Engineer: The target is an HTH marR-type domain-containing protein from Gammaproteobacteria.

Target sequence: MNSHSEHVLALLERLSRVINNDAGLSELKPAQWEALRFLSQANRFSKTPSSLTAYLGITKGTVSQTLNALERKGLIYKKKDVGDRRSVFLLLTEKGEGILNNDPLKALLGAIEQLSNSQLNALSGTLELVLTSALEQRAGAPFGVCNSCKYFRKNVADGAPHRCALLQVPLSSTESDLICREHSN

Starting minibinder: MLTEEEIEAIAKKYGFKRVNKKFDPGGAKVVASFVSPSGRRAVEVIKRGSNLVVDIWKRGPNSKEWVPNPWEERNPTPKQLEYVFRYAR

Computed backbone of the complex, before any changes:
């Protein structure tokens, strides 16, 4: 292992600690924050317990416990899929959306927003490579932003929705910026 | 940002009728809700913080239950909102 790799690993650990130090003042556990963030970023096809399990790379039991706690706190609700009663959609309540304003991860957002577009592209691409490699050893999935997916079909007409060629559905401008369980490069 | 009056004008252009029913059970403030001419599609505009969020709901001809057909658009432009009503219609 070279010294550059060891330095990167140390930086990742220190960044994680910055996030977790602020989380010690919050009313939510780390996994509960992670679930709320996921539901706020996930496209409509990915708002399920199985997608959350794949995103976090943790056990189904831990996910179930986390979702039950969030539901008891009035931060999410569940809606059954009419076509498949075993499936549920996980949706944020107004209170759940509101609590994200106190998200301790926001401490890093200000620093990230100071970067140039070139720096952001390089950083996100490099982090995705490391994440993908790490997840190959685990039960997790990388997910990805819809507008970078190989199935994404951009519509250049003003105001017109885009399209997902895999699912054969229209995609709003907002949805193109959300993450998807079916993402492929 | 679209006003309630602008939203209603666009809905009328596509034959939608304003209703007092809430579709989203999540407690968000409803700005306006509309039902399609067939009575089987709905478009609902809610306020989420400082954002307007537009969603679509559907039901079958023999069902009284409305289920999500979500359309996640935040702060749509007038043209984007027109596409929502065209898609939902």

All structures and binding effects here are predicted by computation, not measured.

Is p.Pro25Glu positive, negative or null for affinity?

Analyst: Positive, by prediction. In a binder loop, Pro25 rests against target Tyr77. Glutamate keeps that contact and reaches target Lys79, forming a salt bridge that probably outweighs the lost hydrogen bond from binder Asp24 to Tyr77. This becomes the best design so far.

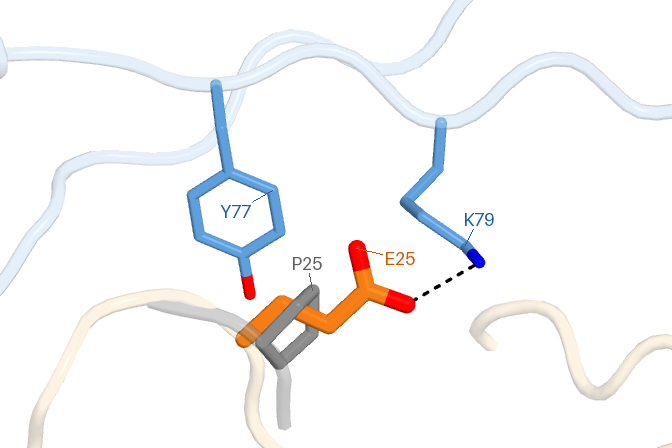
p.Pro25Glu beside target Tyr77 and Lys79, with the old side chain gray, the new one orange and target residues blue. Each close-up shows one of several predicted models, with close polar atoms joined by dashes; the description keeps to bonds found in a majority of the models.

Engineer: Is binding gained or reduced with p.Tyr83Asp?

Analyst: Greatly reduced, in the prediction. From the binder's second helix, Tyr83 covers target Gly159, Ala160 and Pro161. Aspartate reaches only Gly159, which binder Gln80 stops touching. A short, charged side chain seems a poor cover for this largely nonpolar loop.

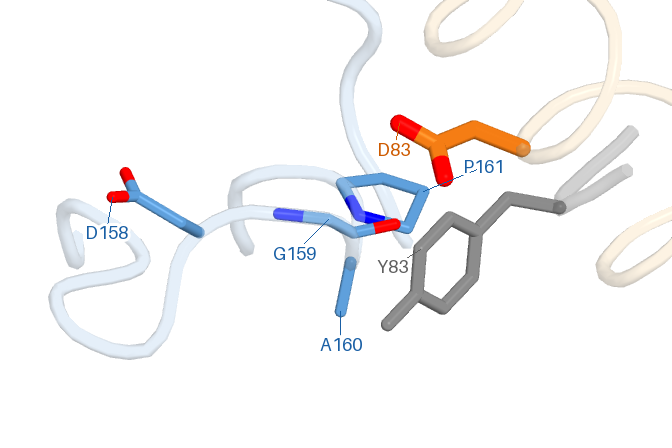
p.Tyr83Asp with target Asp158, Gly159, Ala160 and Pro161.

Engineer: How does binding shift, if at all, with p.Glu73His?

Analyst: It is predicted to drop sharply. Binder loop residue Glu73 lies against target Ser172 and hydrogen-bonds to Thr174 and the backbone of Ser173 and Thr174. Histidine yields no reliable bound arrangement, perhaps because its ring cannot accept hydrogen bonds as the carboxylate does.

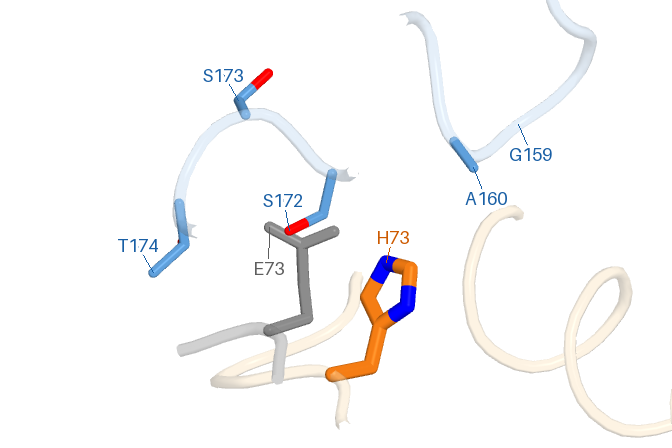
p.Glu73His with target Gly159, Ala160, Ser172, Ser173 and Thr174.

Engineer: Would p.Glu25Arg bind better or worse than the best design so far?

Analyst: Worse, as modelled. Arginine still touches target Tyr77, but puts a positive charge near target Lys79, where glutamate makes a salt bridge. The likely repulsion seems to outweigh bonds regained elsewhere, including binder Arg74's salt bridge to target Glu97.

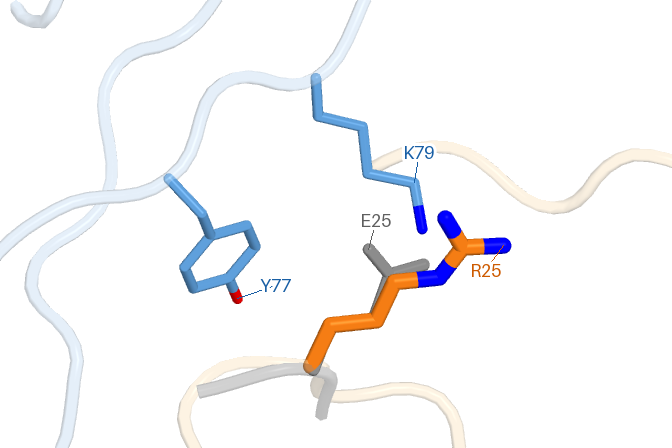
p.Glu25Arg with target Tyr77 and Lys79.

Engineer: Would p.Gly27Leu outcompete the best design so far?

Analyst: No, it is expected to lose badly. Glycine and leucine alike only graze target Glu94, but with leucine, binder Glu25 loses its packing on target Tyr77 and its bridge to Lys79. The binder loop may need glycine's backbone freedom to position Glu25.

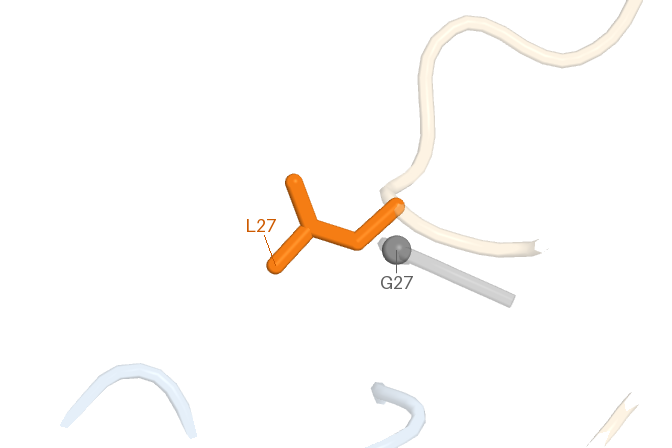
p.Gly27Leu, with no target residue near enough to draw.

Engineer: What is your verdict on p.Ser38Lys?

Analyst: Neutral; predicted binding is about level. Neither serine nor lysine in this binder loop keeps any lasting contact with the target, so the added charge apparently has nothing to act on. Ser38 stays.

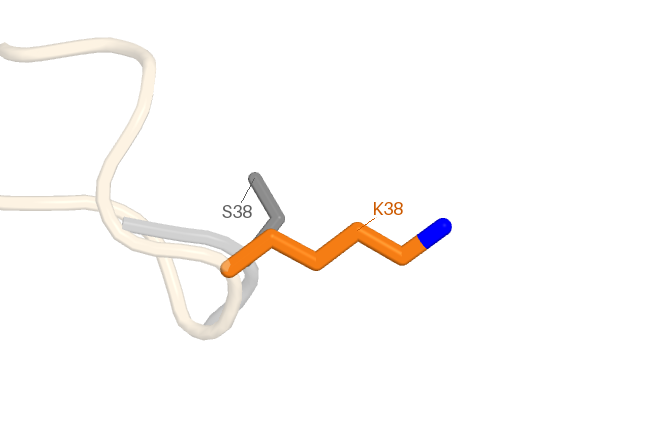
p.Ser38Lys, with no target residue within drawing range.

Engineer: How do you rate p.Arg74Tyr for affinity?

Analyst: Strongly negative, by prediction. In this binder loop, both residues lean on target Thr174 and make a backbone hydrogen bond to it. Binder Glu73 loses its bond to Thr174's backbone, but other contacts appear, so the contacts don't explain so large a drop. Losing a positive charge near target Glu97 may contribute.

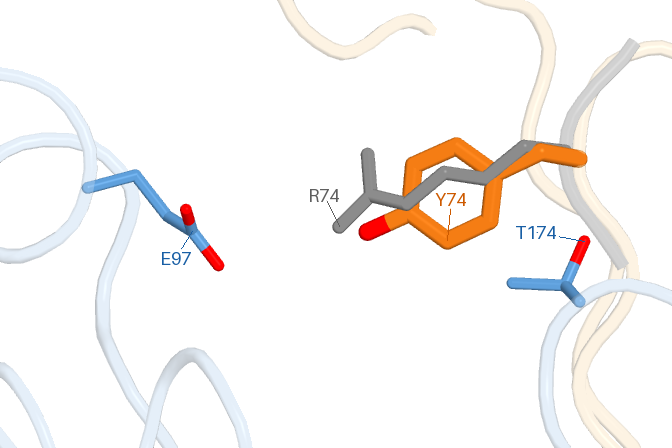
p.Arg74Tyr with target Glu97 and Thr174.

Engineer: Does p.Gln80Phe gain or lose binding?

Analyst: It loses a great deal, as modelled. Gln80, in the binder's second helix, touches target Gly159, while phenylalanine also spreads over Ala160, Pro161 and Ser172. Broader contact doesn't account for a loss, though the ring might crowd a surface that binder Trp71 and Tyr83 already use.

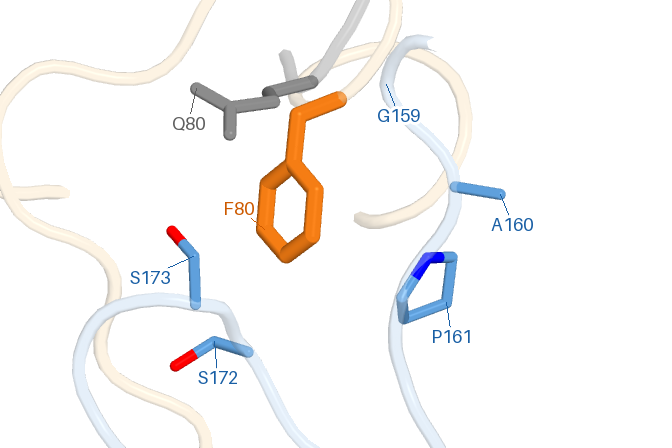
p.Gln80Phe with target Gly159, Ala160, Pro161, Ser172 and Ser173.

Engineer: Which way, if any, does p.Glu73Ala move binding?

Analyst: Far downward, in the prediction, again without a dependable pose. Alanine's methyl group cannot hydrogen-bond to target Ser173 or Thr174. Since a small residue fails as histidine does, the missing carboxylate is a likelier cause than excess bulk.

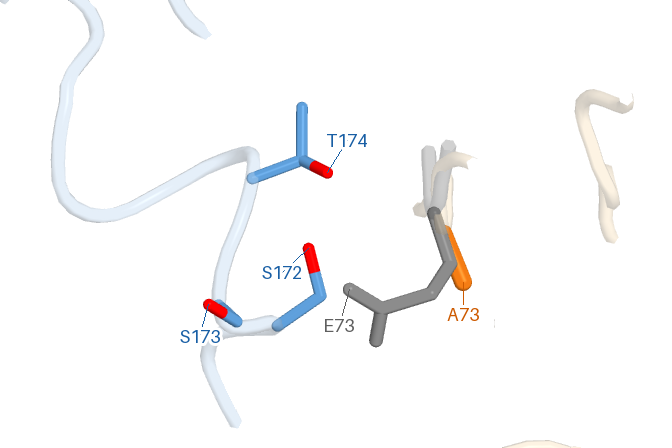
p.Glu73Ala laid onto the earlier design's pose, with target Ser172, Ser173 and Thr174.

Engineer: Is p.Gly26Met better or worse than the best design so far?

Analyst: Much worse for predicted binding. Binder Gly26 makes a backbone-to-backbone hydrogen bond with target Glu94. Methionine gives that up and settles on target Tyr77, where binder Glu25 loses its packing. Binder Glu65 also loses a salt bridge to target Lys79. A side chain here seems to rearrange the loop.

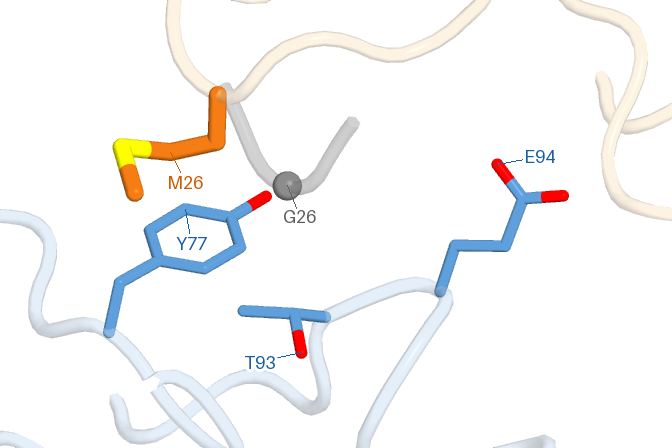
p.Gly26Met with target Tyr77, Thr93 and Glu94.

Engineer: Could p.Glu72Arg beat the best design so far for the target?

Analyst: Probably not; they are predicted to be evenly matched. This binder loop position hydrogen-bonds to target Ser172 through the backbone with either residue, which may be why reversing the charge matters little. Glu72 stays.

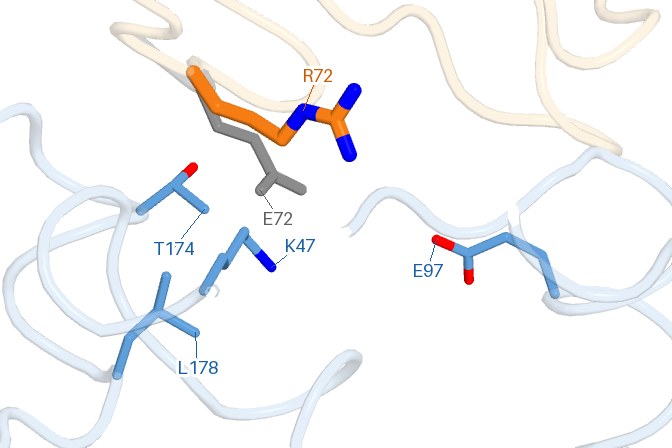
p.Glu72Arg with target Lys47, Glu97, Thr174 and Leu178.

Engineer: What verdict does p.Glu25Tyr get?

Analyst: Unfavourable; computed binding goes down. Tyrosine lies against target Tyr77 and Lys79 as glutamate does, but offers the lysine a neutral hydrogen bond in place of a salt bridge. Together with proline and arginine, that suggests the negative charge is what counts.

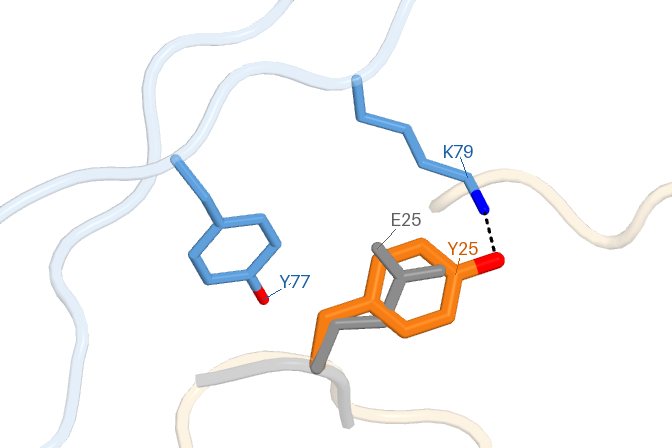
p.Glu25Tyr with target Tyr77 and Lys79.

Engineer: Would you rate p.Ala28Phe positive, negative or null?

Analyst: Positive for predicted affinity. Binder loop residue Ala28 only brushes target Glu94, whereas phenylalanine lies across Thr93, Glu94 and Glu97, probably using their carbon-rich parts. Binder Asp24 and Glu25 also gain hydrogen bonds to target Tyr77. This is now the best design so far.

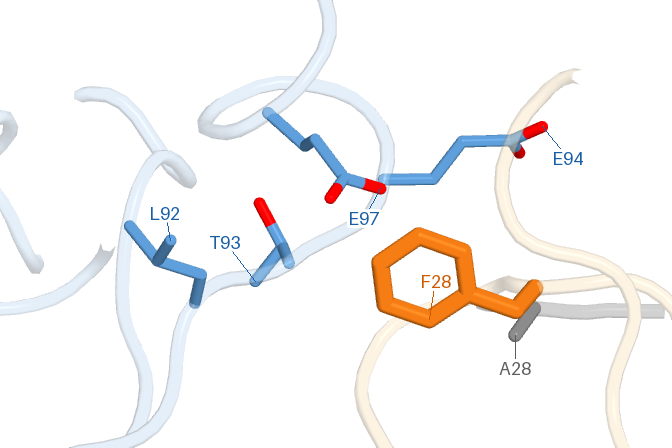
p.Ala28Phe with target Leu92, Thr93, Glu94 and Glu97.

Engineer: Is binding strengthened or weakened by p.Glu73Pro?

Analyst: Greatly weakened, by prediction, and no convincing pose emerges. Proline restricts the binder's backbone and, like alanine and histidine, lacks the carboxylate that presumably anchors this loop at target Ser173 and Thr174.

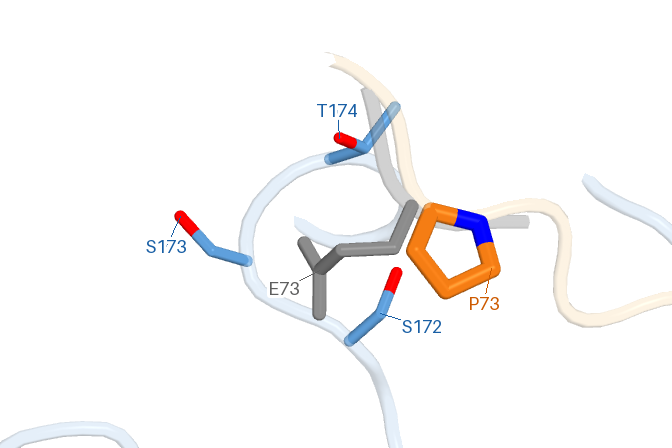
p.Glu73Pro laid onto the earlier design's pose, with target Ser172, Ser173 and Thr174.

Engineer: Does binding shift with p.Trp71Leu?

Analyst: It shifts upward, as modelled. Binder loop residue Trp71 sits on target Pro161, Pro170 and Ser172. Leucine keeps these and adds Leu171, suggesting that a smaller hydrophobic group nestles in better. Binder Pro70 leaves target Arg44, which gains a salt bridge from binder Asp55, and binder Trp57 and Glu65 replace Pro68 against target Lys79. This becomes the best design so far.

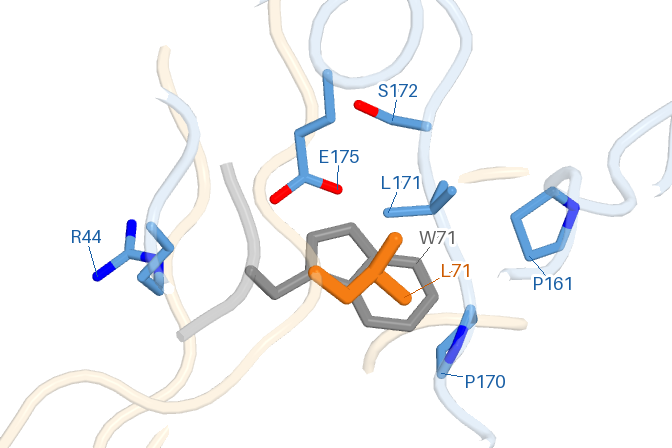
p.Trp71Leu with target Arg44, Pro161, Pro170, Leu171, Ser172 and Glu175.

Engineer: Does p.Tyr83Leu bind better or worse than that design?

Analyst: Worse, in the prediction. Binder Tyr83 now rests on target Pro161. Leucine touches both Ala160 and Pro161, but binder Gln80 comes off target Gly159, as it does with aspartate. Nonpolar character alone seems insufficient; a flat ring may suit the proline better.

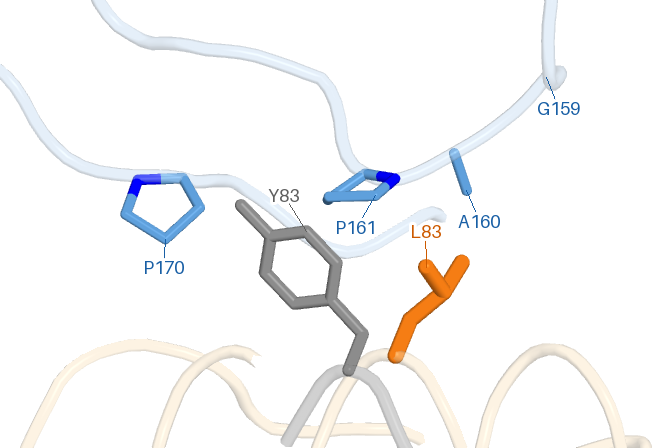
p.Tyr83Leu with target Gly159, Ala160, Pro161 and Pro170.

Engineer: Would p.Leu71Asn outcompete the best design so far?

Analyst: No, it is expected to lose. Asparagine gives up leucine's packing on target Pro161, Pro170 and Leu171 and only skims Arg44 and Ser172. Binder Asp55's bridge to Arg44 goes too. A similar size is apparently not enough when a polar group faces this nonpolar patch.

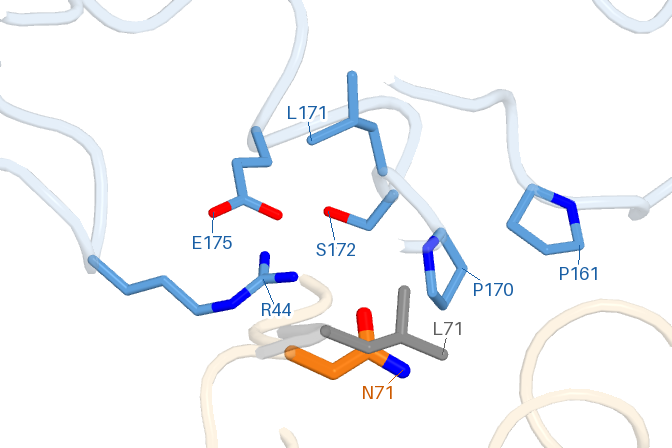
p.Leu71Asn with target Arg44, Pro161, Pro170, Leu171, Ser172 and Glu175.

Engineer: Which design is best overall?

Analyst: The one carrying p.Pro25Glu/p.Ala28Phe/p.Trp71Leu. It is predicted to bind far better than the start, with a confidently modelled interface.

Final sequence: MLTEEEIEAIAKKYGFKRVNKKFDEGGFKVVASFVSPSGRRAVEVIKRGSNLVVDIWKRGPNSKEWVPNPLEERNPTPKQLEYVFRYAR

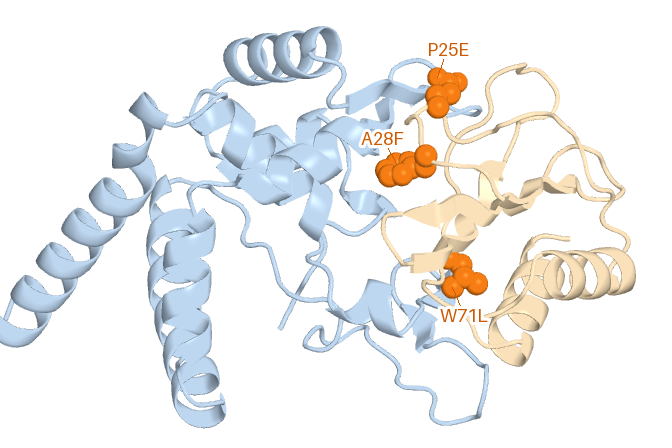
The whole final complex, with the target pale blue, the binder pale orange and side chains that differ from the start as orange spheres.

Engineer: What does this target want from a binder?

Analyst: Along one binder loop, the predictions favour a negative charge at 25 for target Lys79, glycines at 26 and 27, and phenylalanine at 28 across target Thr93, Glu94 and Glu97.

On the other side of the interface, they favour a compact hydrophobic residue at binder position 71 for target Pro161, Pro170 and Leu171, and tyrosine at 83 against Pro161. Binder Glu73 is worth keeping: although its only steady contact in the final model is packing on target Ser172, every replacement tried leaves the pose uncertain. Binder Arg74 and Gln80 also fare much better than the aromatic residues tried there, for less clear reasons, while positions 38 and 72 tolerate the changes in charge.

The predictions argue against a positive charge facing target Lys79, bulk in place of the two glycines, and short polar side chains on the proline-rich patch. Touching more target residues does not by itself improve predicted binding.